The target was a DNA-binding phage-related protein from Mannheimia, possibly a single domain of it.

Target sequence: MTKDLDLAVISFDEVLQQAMTNPHFKEEFDELRVQRELAQMLKQARLEKNLTQAQVAELSGINVKNISRLERGVVSPKYTTVVRYLNALGGSFQYVPHLG

Starting binder sequence: MYYLRVKSKEDAARALYRVVGEGSESSIIEMPDGTVYGFFYAEEEPEEVEEIPEVLESGELTDEEFRELVKKARELRRKALQ

In silico complex, binder last:
């Protein structure tokens, strides 16, 4: 089905591989990865506490629509928003060094 | 199956990544007029599509409709080369 040349149908991986050779694209895409990883971590933390998005919104003071957007990775959040979210779960944001 | 209409292959890659992540099976079609579509599978249309500025249009299609779109893309490409 996916024949590169004659169908102009290209896999996501092929497009990504080509686009990543552009340093500007790579920088932007790597930022999306960070956003997605953070969003997934926040959502997982909430689920481990058996809390709903509405409950986290009430505890944190963050609007529930913004909780939803944060967990879907569609925004680049302020650091303080992340801290408020984690504090609502009884956790904190800290530096964890790697052994050199 | 779902589609995303975008302006470039780079936009398609970014948008597809945001909705399904890495390692998923997704495909991209570039039309002769420069229009680009990204395709992915999901149980329901992801809500985050509405928040992706690169996405000009989105919707659902069947595998049969996808095959028909591929045929149309080939016809348009052949016509554009004439």

All structures and binding effects described here were predicted by computation, and none was measured.

## Trial 1: helix 1 and strand 2

Y17W+I28K altered the starting design, the first reference. Binder Tyr17 lay against target Phe12, Phe29, Leu32, Arg33 and Arg36, while binder Ile28 touched target Val15 and hydrogen-bonded to Ile10, backbone to backbone. The variant scored far below the reference and could not be placed reliably on the target. A larger ring may have crowded one site, or a charge may have suited the other, nonpolar site poorly.

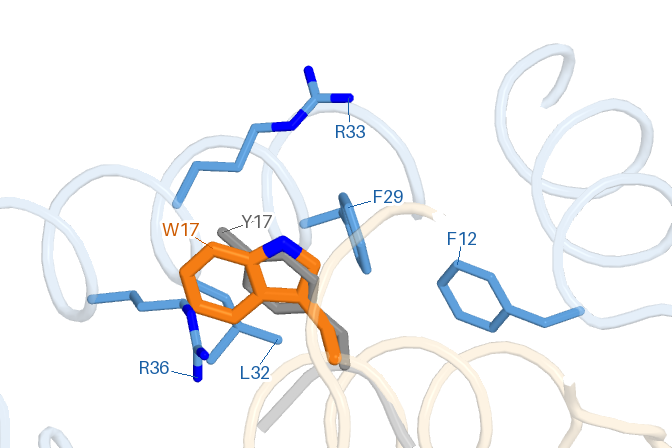
Y17W on the earlier design's pose, with the old side chain gray, the new one orange, and target Phe12, Phe29, Leu32, Arg33 and Arg36 blue. The close-ups each come from a single predicted structure, whose polar contacts are dashed; the text goes by what most predictions agree on, which may be fewer bonds.

## Trial 2: helix 1

In E10R+R18F, binder Glu10 had rested on target Phe25, and binder Arg18 on target Leu32, with its backbone bonded to Arg36. The pair was predicted to destabilize the complex greatly. No dependable pose emerged, so the charge reversal and the new ring could not be judged from contacts.

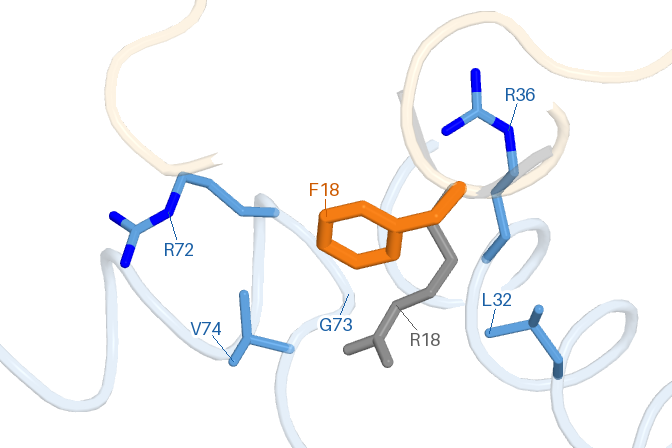
R18F near target Leu32, Arg36 and Val74.

## Trial 3: helices 1 and 3

R14K+R74A replaced binder Arg14, which lay on target Phe25 and Leu32 and formed a salt bridge with Glu28, and binder Arg74, which grazed target Leu7. This design scored above the reference and succeeded it. Binder Lys14 preserved the packing and the bridge, and Ala74 brushed target Asp4 and Ala8. The smaller residue may have let helix 3 settle better, though neither substitution was tested alone.

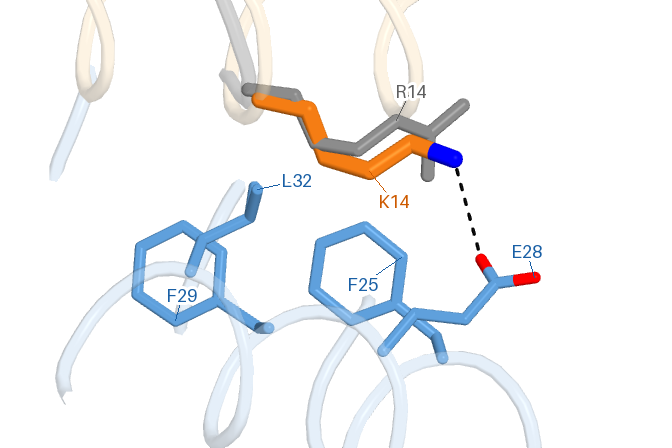
R14K among target Phe25, Glu28, Phe29 and Leu32.

## Trial 4: strand 2

S27E+I28F changed binder Ser27, in light contact with target Val9 and Ile10, and binder Ile28, beside target Ile10 and Val15. The result scored below the reference. Binder Glu27 packed against target Val9, and Phe28 kept the backbone bond while reaching target Phe12. However, binder Leu16 and Tyr17 lost contact with Phe12, suggesting that the new ring competed with helix 1.

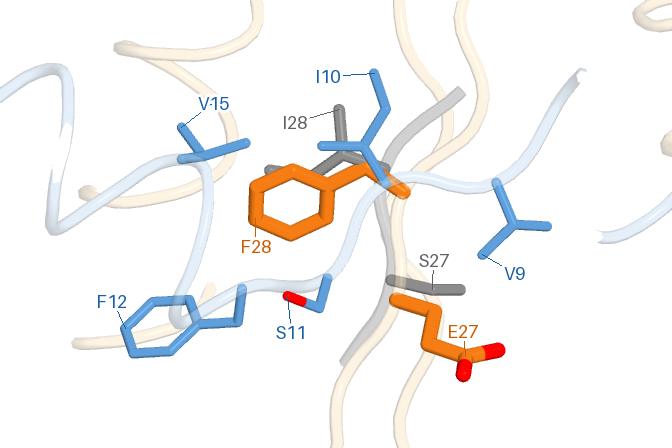
I28F and S27E beside target Val9, Ile10, Phe12 and Val15.

## Trial 5: helix 1 and strand 2

L16F+I29A enlarged binder Leu16, which touched target Phe12, and shortened binder Ile29, which covered target Val9. Together they were predicted to destabilize the complex. Binder Phe16 still met Phe12, but Ala29 only skimmed target Ala8 and Val9. Lost nonpolar packing was a plausible cause, even though binder Ser27 gained contact with Val9.

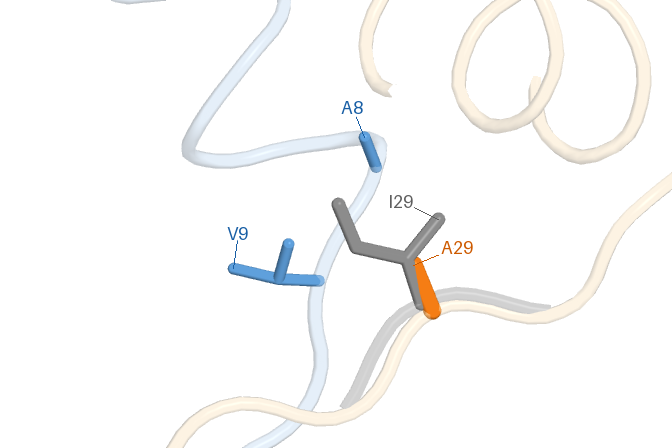
I29A opposite target Ala8 and Val9.

## Trial 6: helix 3

K71R+R78K exchanged basic residues at binder Lys71, barely reaching target Leu5, and binder Arg78, salt-bridged to target Asp4. The variant scored about level with the reference, which was retained. Both contacts survived, so either positive side chain apparently served.

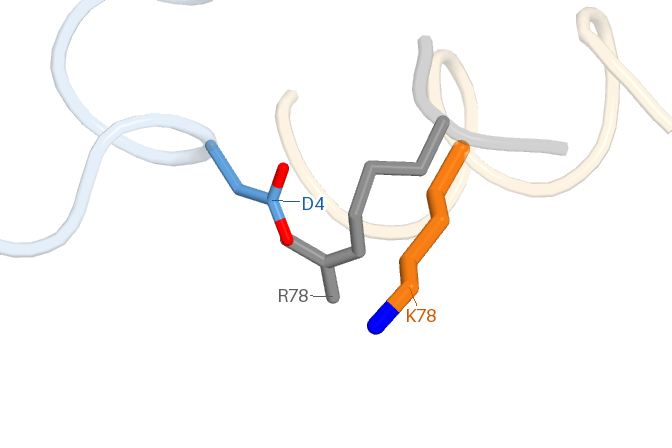
R78K with target Asp4.

## Trial 7: helix 1 and the following loop

Y17F+G23P removed the hydroxyl of binder Tyr17, set among target Phe12, Phe29, Leu32, Arg33 and Arg36, and replaced binder Gly23, which had no steady partner. The pair was predicted to stabilize the complex and became the reference. Binder Phe17 kept the same neighbors and Pro23 packed against target Phe12, although binder Glu22 lost its salt bridge to target Arg33. The hydroxyl seemed dispensable, and proline may have stiffened the loop while adding nonpolar contact.

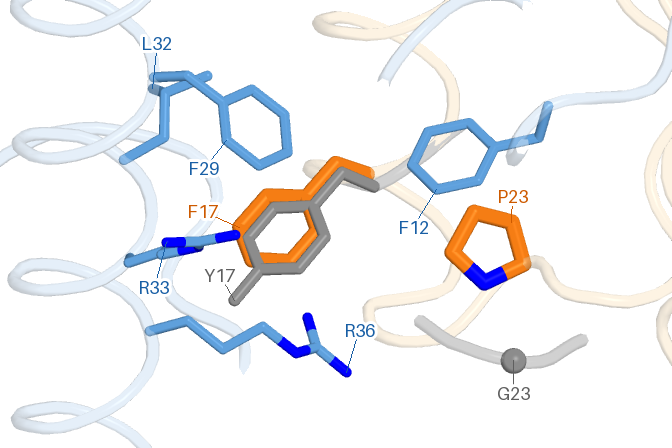
Y17F and G23P near target Phe12, Phe29, Leu32, Arg33 and Arg36.

## Trial 8: strand 1 and helix 1

Y3F+V20I involved binder Tyr3, which made no lasting target contact, and binder Val20, whose backbone bonded to target Arg36. Predicted stability was essentially unchanged, and the reference stood. Binder Phe3 remained uninvolved and Ile20 merely grazed Arg36, so the extra carbon probably found little to pack against.

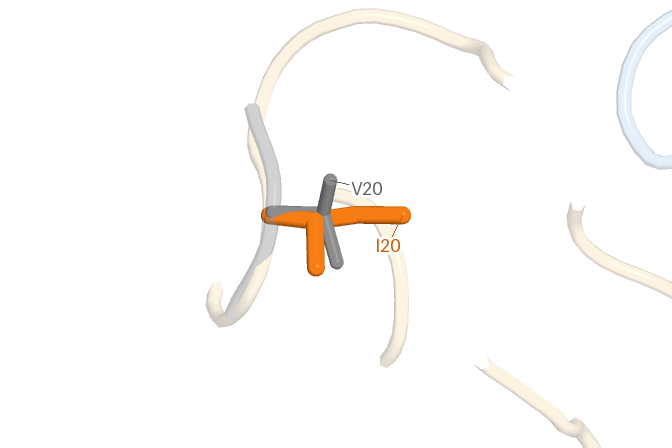
V20I, with no target residue close enough to be drawn.

## Trial 9: a loop and helix 3

E45L+L76A changed binder Glu45 and Leu76, neither in steady contact with the target. The variant scored above the reference and was carried forward. The new residues also stayed off the interface, leaving the gain unexplained by contacts.

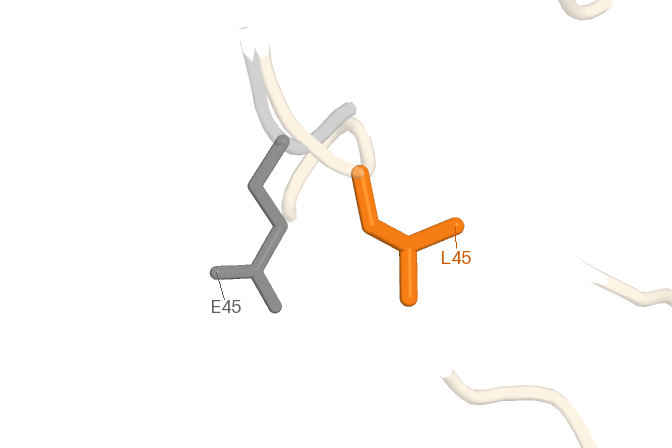
E45L, with no target residue within drawing range.

## Trial 10: helix 3

In V70N+R77I, binder Val70 had packed against target Asp4 and Leu5, and binder Arg77 against target Leu7. The design scored much like the reference and was not kept. Binder Asn70 made only glancing contacts, Ile77 met target Ala8, and binder Phe66 and Ala74 lost their packing. This end of the target appeared to tolerate rearrangement.

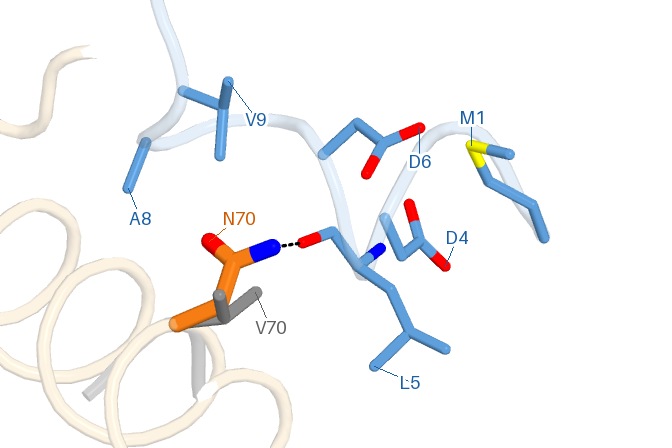
V70N near target Asp4, Leu5, Asp6, Ala8 and Val9.

## Trial 11: helices 2 and 3

E48A+A74R truncated binder Glu48, which lay along target Arg69, Val74 and Val75 and formed a salt bridge with Arg72. It also restored arginine in place of binder Ala74, which sat against target Asp4 and Leu7. A large destabilization of the complex was predicted. Both new residues touched the target only lightly, although binder Glu47 and Glu51 took over the pairing with target Arg72. Lost packing at position 48, renewed bulk at 74, or both may have been responsible.

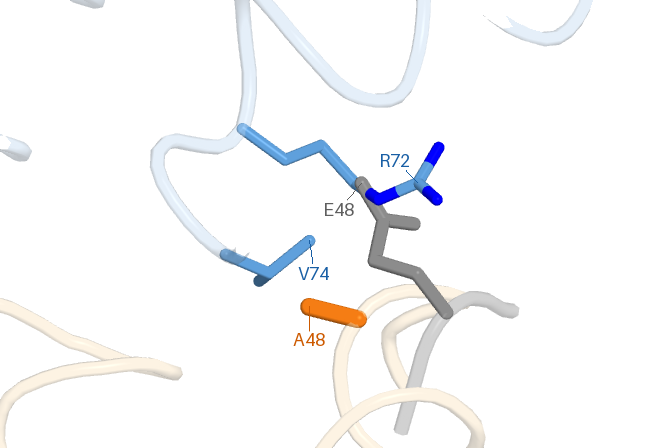
E48A by target Arg72 and Val74, with the old binder laid onto the new pose.

## Trial 12: a loop and strand 2

G21Q+I28Y replaced binder Gly21, which skirted target Phe12 and Arg36, and returned to binder Ile28, beside target Ile10 and Val15. The variant fell far below the reference in score. The backbone of binder Gln21 bonded to Arg36, and Tyr28 spread over target Ile10, Ser11, Phe12 and Val15. As in trial 4, binder residues 16 and 17 lost Phe12, strengthening the inference that a ring at 28 displaced helix 1.

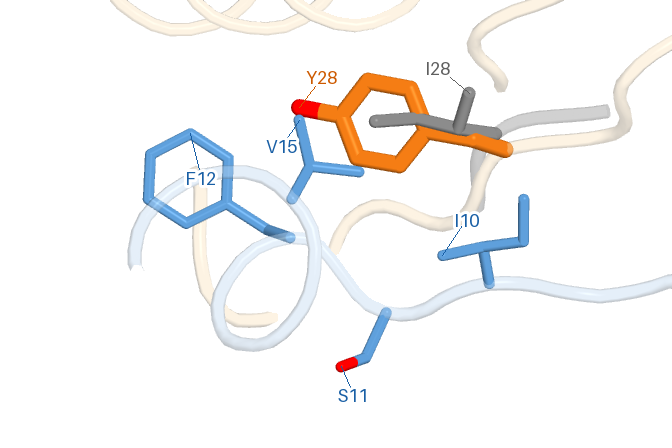
I28Y against target Ile10, Ser11, Phe12 and Val15.

## Trial 13: helix 1 and a loop

R18E+I52Y altered neighbors of target Val74. Binder Arg18 packed against it and target Leu32, and also hydrogen-bonded to the Val74 backbone, while binder Ile52 lay against Val74. The pair was predicted to destabilize the complex severely. Binder Tyr52 kept its contact, but Glu18 retained only Leu32. Glutamate is shorter than arginine and cannot donate a hydrogen bond, which probably contributed.

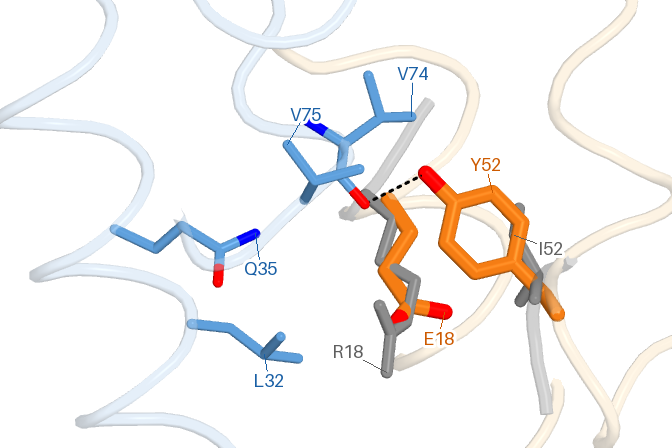
R18E and I52Y near target Leu32, Gln35, Val74 and Val75.

## Trial 14: helices 1 and 2

R18N+E47D shortened binder Arg18, spanning target Leu32 and Val74, and binder Glu47, salt-bridged to target Lys65. This combination scored below the reference. Binder Asn18 held both the packing and the hydrogen bond with Val74, and its backbone bonded to target Arg36, but it lost Leu32. Binder Asp47 scarcely reached Lys65. Insufficient length at either position could have explained the decline.

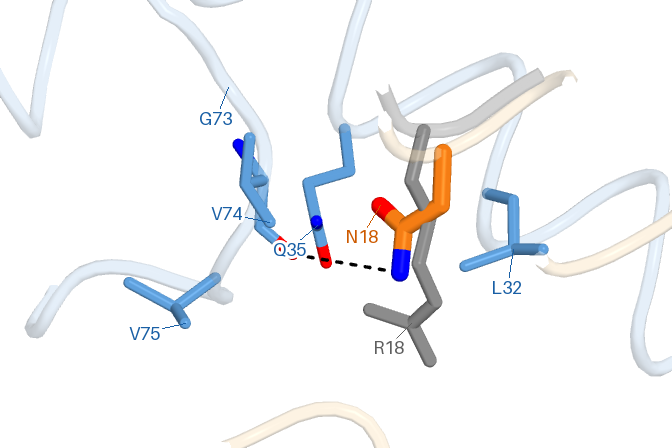
R18N near target Leu32, Gln35 and Val74.

## Trial 15: helix 1 and a loop

R18V+S26K again replaced binder Arg18, the link between target Leu32 and Val74, along with binder Ser26, which brushed target Phe12. The predicted effect was to destabilize the complex. Binder Val18 kept Leu32 but lost Val74, while Lys26 met target Val9 and binder Ile29 shifted to target Ala8. Of the residues tried at 18, apparently only arginine could engage both Leu32 and Val74.

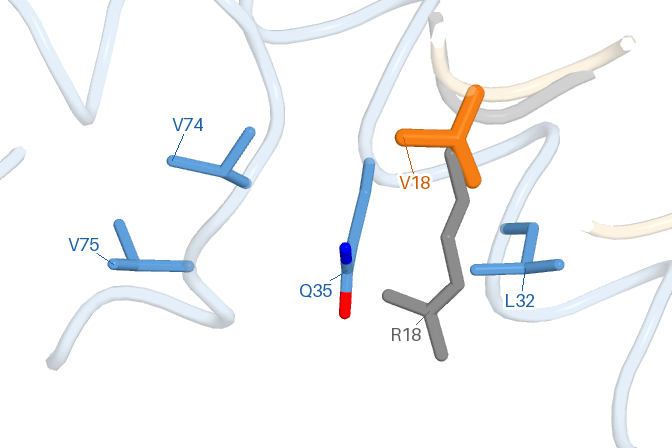
R18V near target Leu32, Gln35 and Val74.

## Trial 16: helix 2 and the following loop

E47D+I52V trimmed binder Glu47, paired with target Lys65, and binder Ile52, resting on target Val74. The variant scored on a par with the reference and was not adopted. Binder Asp47 formed salt bridges with target Lys65 and Arg69, while Val52 only grazed target Val74 and Val75. Aspartate thus seemed acceptable, pointing to R18N as the likelier liability in trial 14.

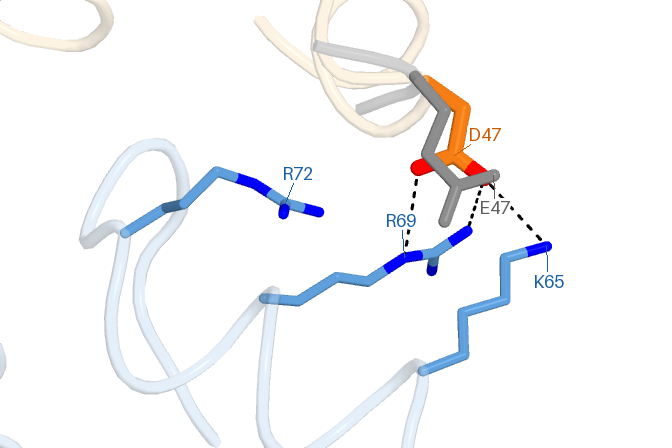
E47D facing target Lys65, Arg69 and Arg72.

## What the predictions favored

The best design came from trial 9 and carried R14K+Y17F+G23P+E45L+R74A+L76A. It scored far above the start, with a confidently predicted interface.

Final binder sequence: MYYLRVKSKEDAAKALFRVVGEPSESSIIEMPDGTVYGFFYAEELPEEVEEIPEVLESGELTDEEFRELVKKAAEARRKALQ

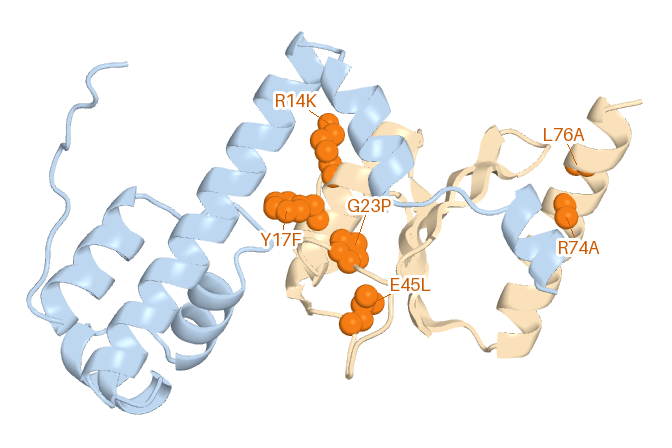
The final complex, with the target pale blue, the binder pale orange, and side chains that differ from the start as orange spheres.

Since substitutions came in pairs, individual preferences remained inferences. The predictions favored covering target Phe12, Phe25, Phe29 and Leu32 with binder helix 1, using phenylalanine at 17, a basic residue at 14 to meet target Glu28, and arginine at 18 to reach from Leu32 to Val74. Proline suited the following loop at 23. On strand 2, they favored isoleucine at 28 and 29, against target Val15 and Val9, with the backbone bond to Ile10 intact.

Acidic binder residues at 47, 48 and 51 complemented target Lys65, Arg69 and Arg72, with glutamate preferred to alanine at 48. Helix 3 was more tolerant, but fared best with a small residue at 74 and kept a positive charge at 78 beside target Asp4. The predictions argued against rings or lysine at binder position 28, tryptophan at 17, alanine at 29, and every tested replacement of Arg18.